Target, a DUF5675 family protein from Limnobacter (possibly a single domain of it): MTEGYIIYVNRRWQTSESTISDFYIEGTDLKGYVLEEKGPSSAQARMQLRIPVGEYNLVWHRGGRFGKQVPKLFNAQVSPGRLILIHPGNDAKDTEGCLIVGQSRKVNRVEGSKLKFDQLMKLLEPTDLSKSKLIISEDFQ

Starting binder, a nanobody of 113 residues, numbered sequentially along the chain: EVQLVESGGGVVQPGGSLRLSCVASRISISRTAMAWYRQTPGNQRDWLATISADDRIYYADSVKGRFTVSRDNAKNTVYLQMNSLRPEDTALYYCRDIKNDYWGQGTLVTVSS

The two are predicted to dock like this:
């Protein structure tokens, strides 16, 4: 099957240093957390701010420091050249707006990131990623 | 063949309410992720809200608390209830099937005093 998935990233927690979302992938049991830069949201590069809410396209990105392809987000507001990636990591300083997935969350960080990322890649790699969407919303506690 | 037809747009004063409808034909909206967007002239379409296949509902900050998405599977219809309308809500409003990339033709909402 070549159908894509819809990934829902719902921002729930924020501090002056970071944003944490829960995430869920429609039609699967795969869920977890996402760590992003702090707010407010901005489409501008190099602001050290999270990207705007909305619908994003996904494409594979290769040649990064991760030694394999990772998903890259883009839409009309956020250019593919912004290099907003989904990847493993521990804190928001590594991201420049990227989405760091994890199994659990703590203040300003996620844990179990590599395990969660590998689960996500196992789901996405057999698909045509261009048919998947990622939706960022906000419902802060 | 597949059609999404929005209706319910019109002229309303600030603070007013409108209910938009999106009637689908040749597809079922049951267990289908559906979204509302809007567009002003010269600008990109802005995402407003999504109701997921599992009936989870997500909103953009600009409309949260004022707009409500719902669906009626028996009528194959998705709704956008818009309350506390502001002049900046003036736009052409679109219904969308996210996964299959279908769009309606849009319905115009004008908020003006």
């Amino acid at each position: 099957m070549t159908e894509g998935y819809i990934i829902y990233v719902n921002r729930r927690w924020q501090t002056s240093e970071s944003t944490i979302s829960d995430f869920y992938i429609e039609g699967t049991d795969l869920k977890g957390y996402v760590l992003e830069e702090k707010g407010p949201s901005s489409a501008q590069a190099r602001m050290q701010l999270r990207i705007p809410v909305g619908e994003y396209n996904l494409v594979w990105h290769r040649g990064g420091r991760f030694g394999k392809q990772v998903p890259k987000l883009f839409n009309a507001q956020v250019s593919p050249g912004r290099l907003i990636l989904i990847h493993p990591g521990n804190d928001a300083k590594d991201t420049e707006g990227c989405l760091i997935v994890g199994q659990s969350r703590k203040v300003n960080r996620v844990e179990g990131s590599k395990l969660k990322f590998d689960q996500l890649m196992k789901l996405l790699e057999p698909t045509d990623l261009s048919k998947s969407k990622l939706i960022i919303s906000e419902d802060f506690q | 063949e597949v059609q999404l037809v929005e209706s319910g747009g019109g002229v309303v004063q600030p603070g007013g309410s409108l209910r938009l409808s999106c009637v689908a034909s040749r597809i079922s909206i049951s267990r289908t992720a559906m979204a509302w967007y809007r567009q002003t002239p010269g600008n990109q379409r802005d995402w407003l809200a999504t109701i997921s296949a599992d009936d989870r509902i997500y909103y953009a900050d600009s409309v949260k608390g004022r707009f409500t998405v719902s669906r009626d599977n028996a009528k194959n219809t998705v709704y956008l209830q818009m309350n506390s309308l502001r002049p900046e809500d003036t736009a052409l409003y679109y219904c969308r099937d996210i996964k299959n990339d279908y769009w309606g033709q849009g319905t115009l909402v004008t908020v003006s005093s």

The site spans target strands carrying Ile6, Tyr8, Asn10, Tyr24, Glu55, Lys133, Ile135 and Ser137, with acidic loop residues such as Glu3, Glu26 and Asp139 nearby. The nanobody meets it with CDR2, CDR3 and part of its framework. All structures and effects on binding here come from computation, not experiment. Each trial edits the incumbent, the best design so far, and is compared with it.

Trial 1, R31D+D54K+Y58F, is predicted to weaken binding greatly, and no reliable complex emerges. Arg31 in CDR1 has no stable contact to lose. In CDR2, Asp54 hydrogen-bonds to target Tyr24, while Tyr58 lies against target Tyr8, Asn10 and Ser137. Reversing the charge at 54 or removing the hydroxyl at 58 could matter, but the edits cannot be separated here.

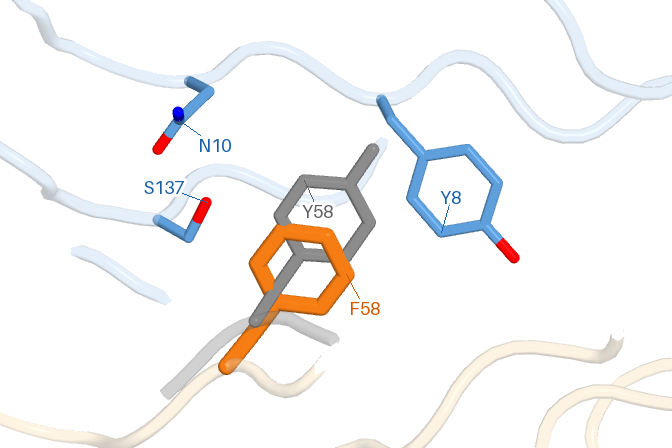
Y58F beside target Tyr8, Asn10 and Ser137, with the old side chain gray, the new one orange and target residues blue. Throughout, dashed lines are the polar contacts of just the one model drawn; only those that persist from model to model count as bonds in the text.

Trial 2 is D54E, and the modelled interface improves. Glu54 keeps the hydrogen bond to target Tyr24, adds one to the backbone of Gly27 and rests against Glu26. The extra methylene probably lets the carboxylate reach both partners, outweighing the cost of approaching another acid. D54E enters the incumbent.

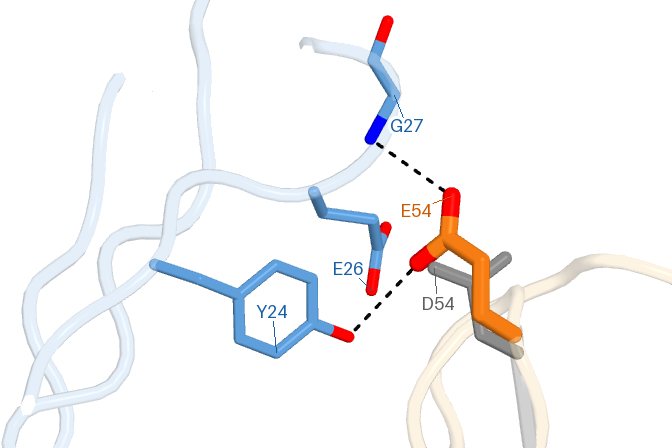
D54E with target Tyr24, Glu26 and Gly27.

Trial 3, R96K, leaves predicted binding about the same. Either CDR3 side chain forms a salt bridge with target Glu55 while sitting near the like-charged Lys133, so a positive charge may be enough. Elsewhere, binder Asp101 gains a salt bridge to target Lys133, while binder Lys64 loses its bridge to Asp139. The incumbent keeps Arg96.

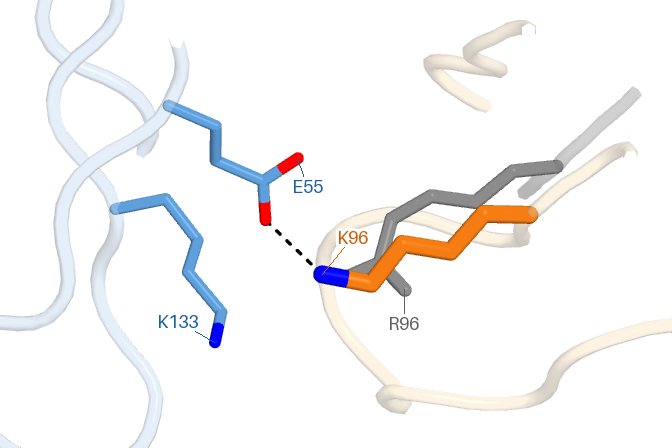
R96K with target Glu55 and Lys133.

Trial 4, T32V+A33G+A53L, outperforms the incumbent in silico. Position 32 in CDR1 makes no lasting contact before or after. Its neighbor Ala33 grazes target Ile6, Tyr8 and Glu26, whereas Gly33 grazes only Glu26. In CDR2, Leu53 retains alanine's packing and backbone hydrogen bond to target Glu26. Leucine may cover that residue better, or glycine may let the loops settle, but the contacts do not explain the gain or single out an edit. All three are carried forward.

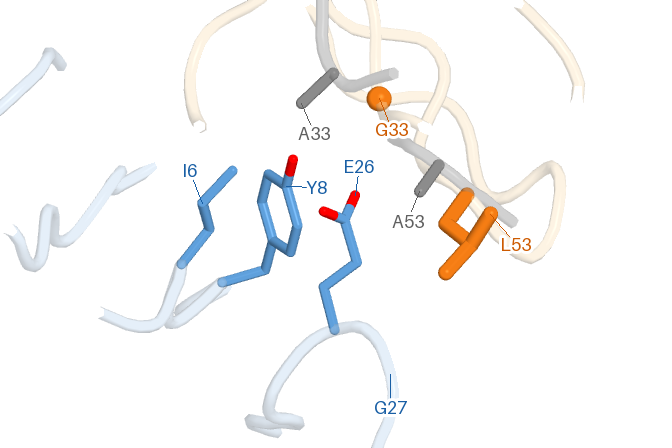
A53L and A33G with target Ile6, Tyr8, Glu26 and Gly27.

Trial 5, E54K, is expected to hurt severely, leaving no dependable pose. Lysine might seem a natural partner for target Glu26, but it cannot accept hydrogen bonds as Glu54 can from target Tyr24 and the Gly27 backbone. Those local bonds appear to count for more than the neighboring charge.

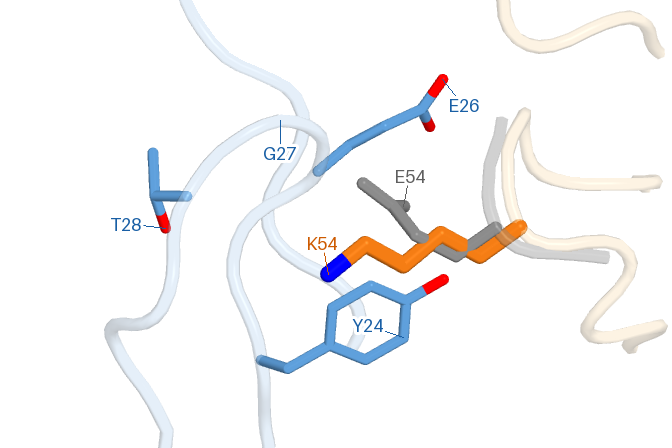
E54K with target Tyr24, Glu26, Gly27 and Thr28.

With L53P in trial 6, the modelled interface deteriorates. Pro53 still leans on target Glu26, but the backbone hydrogen bond made by both alanine and leucine disappears. Proline has no amide hydrogen to donate, which likely explains the loss.

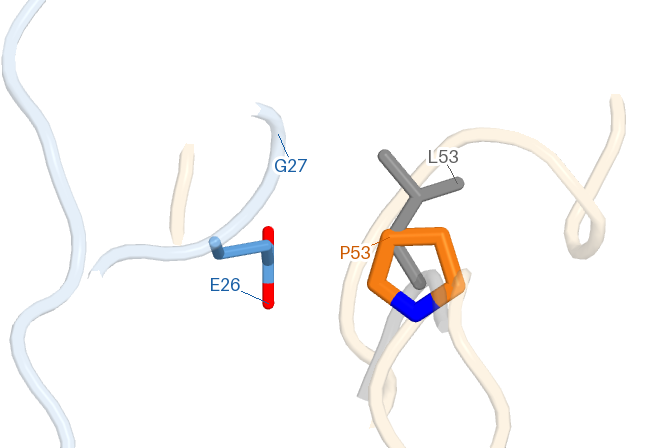
L53P with target Glu26 and Gly27.

Trial 7, S52L+E54L+Y59F, underperforms by a wide margin in silico and yields no credible complex. In the incumbent, Ser52 touches target Tyr8 and, like Glu54, hydrogen-bonds to target Tyr24. Tyr59 only brushes target Ser137 and Glu138. The two leucines remove both polar partners of Tyr24, a plausible cause, although no edit is isolated.

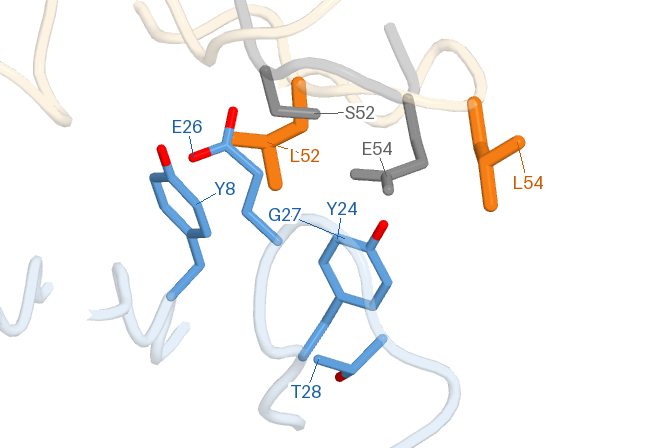
S52L and E54L with target Tyr8, Tyr24, Glu26, Gly27 and Thr28.

Trial 8, R56L, is predicted to weaken binding sharply, and the pose becomes uncertain. Arg56 in CDR2 lies against target Tyr24. Its long chain and flat, charged tip can cover an aromatic ring in a way that the shorter, branched leucine may be unable to match.

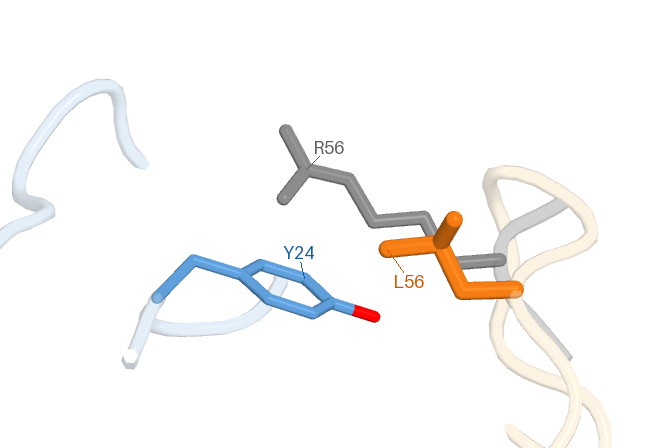
R56L with target Tyr24.

Trial 9, N100S, is expected to hurt. Asn100 in CDR3 only skims target Glu3, and Ser100 makes no consistent contact. Among other shifts, the adjacent binder Lys99 loses its salt bridge to Glu3, a contact it has acquired since the starting design. Asn100 may therefore act indirectly, by holding the loop in shape.

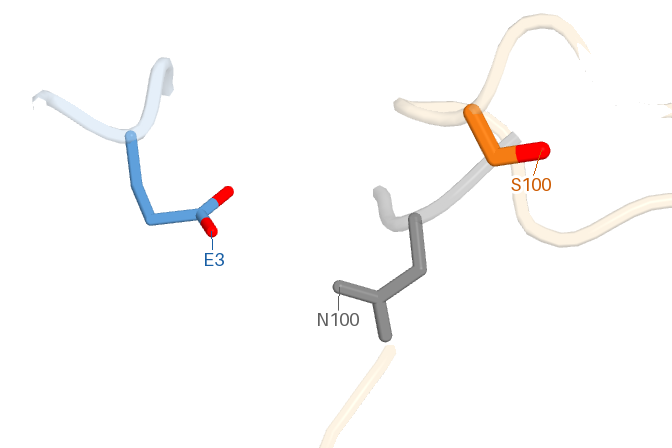
N100S with target Glu3.

Trial 10 makes Y58H, and the modelled interface deteriorates. The incumbent's Tyr58 packs against target Tyr8, Asn10, Tyr24 and Ser137. His58 still touches the two tyrosines and hydrogen-bonds to Tyr24 and Ser137, but no longer covers Asn10, and binder Glu54 loses its bond to Tyr24. The new polar contacts apparently fail to repay the smaller ring and the disturbed network.

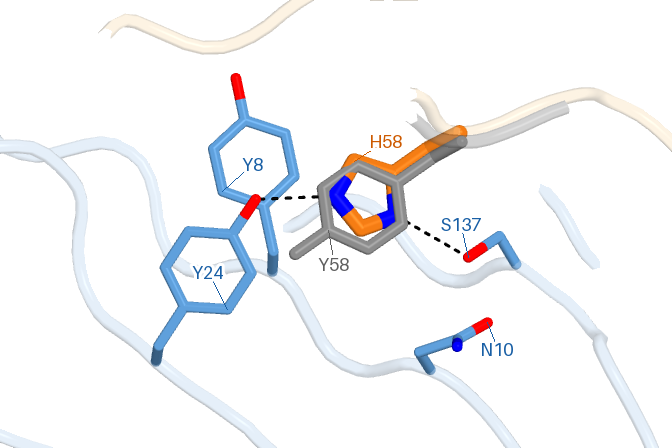
Y58H with target Tyr8, Asn10, Tyr24 and Ser137.

In trial 11, E54M underperforms badly in silico, with no trustworthy pose. Methionine has roughly glutamate's reach and avoids any repulsion from target Glu26, but it is a poor hydrogen-bond partner for target Tyr24 and Gly27. Together with the lysine result, this suggests that the carboxylate matters and length alone is insufficient.

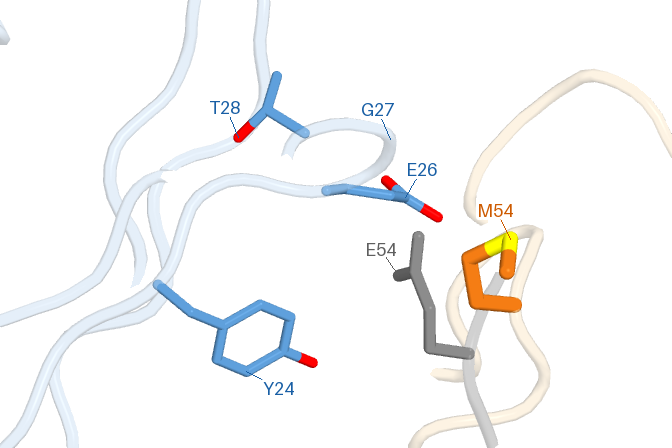
E54M with target Tyr24, Glu26, Gly27 and Thr28.

Trial 12, K99N, is predicted to weaken binding drastically, and the complex is no longer placed reliably. Lys99 in CDR3 forms a salt bridge with target Glu3. Asparagine is shorter and neutral, so it probably gives up an anchor at this edge of the site.

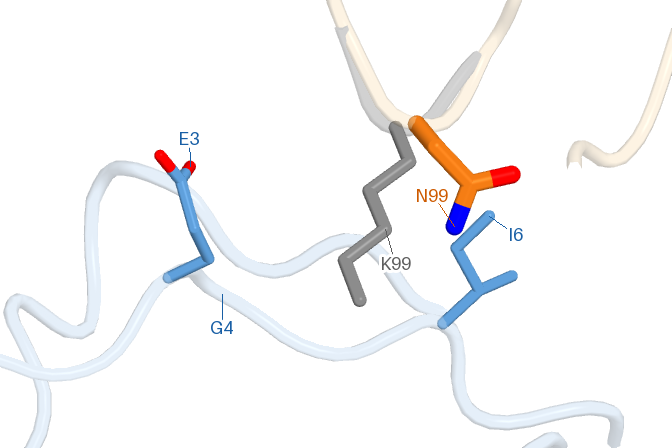
K99N with target Glu3, Gly4 and Ile6.

Trial 13, Y58S, is expected to hurt greatly and gives no convincing pose. Serine keeps a hydroxyl but lacks the ring that lies across target Tyr8, Asn10, Tyr24 and Ser137. The progression from tyrosine through histidine to serine suggests that broad aromatic coverage is what this position supplies.

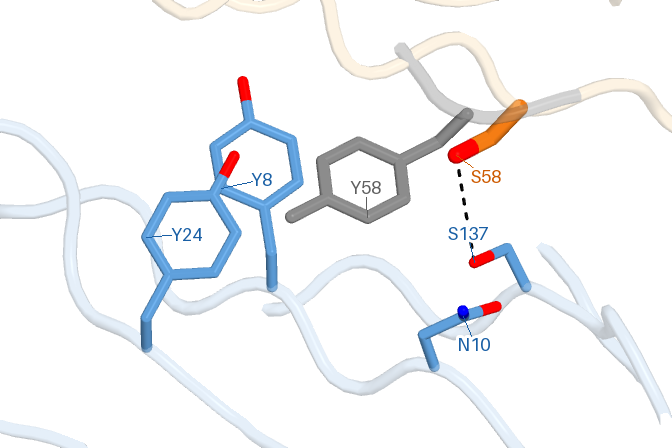
Y58S with target Tyr8, Asn10, Tyr24 and Ser137.

Under S52T+R56Y+I98L in trial 14, the modelled interface deteriorates severely, leaving the pose unresolved. Thr52 adds a methyl where serine meets target Tyr8 and Tyr24. Tyr56 replaces the arginine on target Tyr24 with a neutral ring, and Leu98 alters the branching of the CDR3 residue resting on target Ile6. The fit may be sensitive to shape, but no single edit can be blamed.

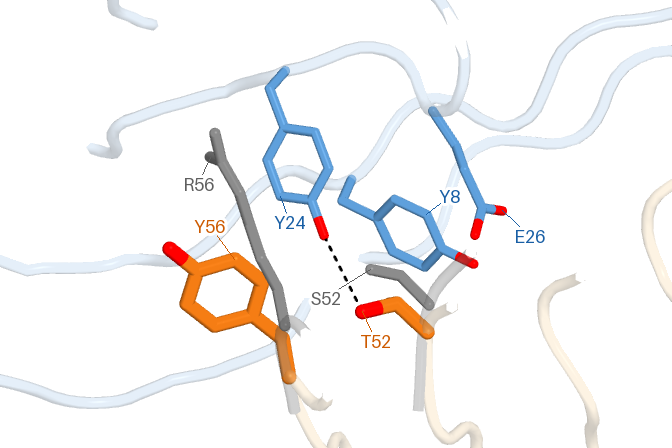
S52T and R56Y with target Tyr8, Tyr24 and Glu26.

Trial 15, E54D+R56S+K99V, substantially underperforms in silico, and the nanobody adopts a different pose. Position 54 leaves target Tyr24, Glu26 and Gly27, and Asp54 instead forms a salt bridge with target Lys133, close to the like-charged Glu55. Ser56 scarcely reaches Lys133, while Val99 lies against target Gly54 with no bridge to Glu3. Asp54 is compatible with the original pose in the starting design, so losing Arg56 and Lys99 is the likelier cause, though the edits are tested together.

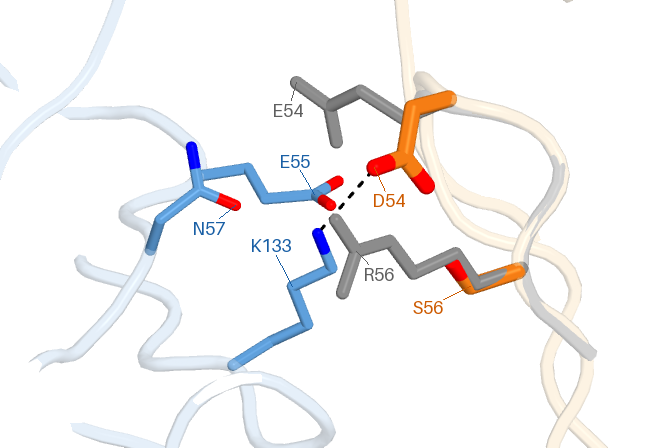
E54D and R56S with target Glu55, Asn57 and Lys133, the old binder laid onto the new pose.

The best design is the incumbent from trial 4, carrying T32V+A33G+A53L+D54E. It has a confidently modelled interface and is predicted to bind far better than the start.

Final sequence: EVQLVESGGGVVQPGGSLRLSCVASRISISRVGMAWYRQTPGNQRDWLATISLEDRIYYADSVKGRFTVSRDNAKNTVYLQMNSLRPEDTALYYCRDIKNDYWGQGTLVTVSS

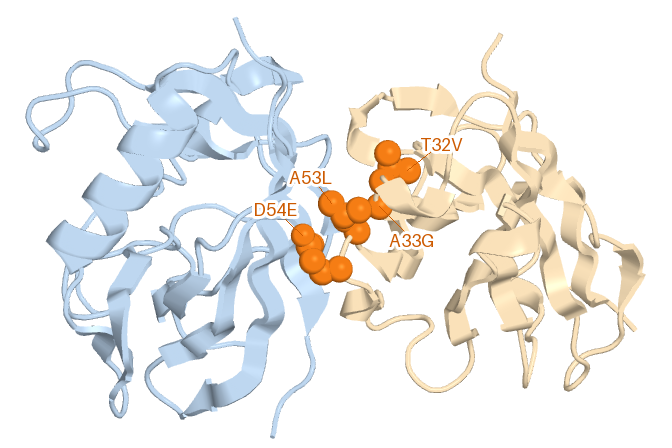
The final complex, with the target pale blue, the binder pale orange and side chains that differ from the start as orange spheres.

Against this target, the predictions favor a CDR2 fitted closely around target Tyr8, Tyr24, Glu26 and Gly27. Binder position 54 wants a carboxylate, preferably glutamate, and position 53 a backbone able to donate a hydrogen bond. Position 58 wants tyrosine's broad ring, and position 56 arginine against target Tyr24. Ser52 adds a small hydrogen-bonding partner, though it is never edited alone.

In CDR3, the predictions favor Lys99 facing target Glu3, with Asn100 beside it, and accept arginine or lysine at 96 facing target Glu55. Binder Ile98 covers target Ile6. The unedited framework adds Tyr37 on target Glu55, Trp47 on Ile135 and Ser137, and Lys64 on Asp139. The changes to avoid, by these predictions, are proline at 53, basic or hydrophobic residues at 54, smaller side chains at 58 and 100, and loss of the long, positive side chains at 56 and 99.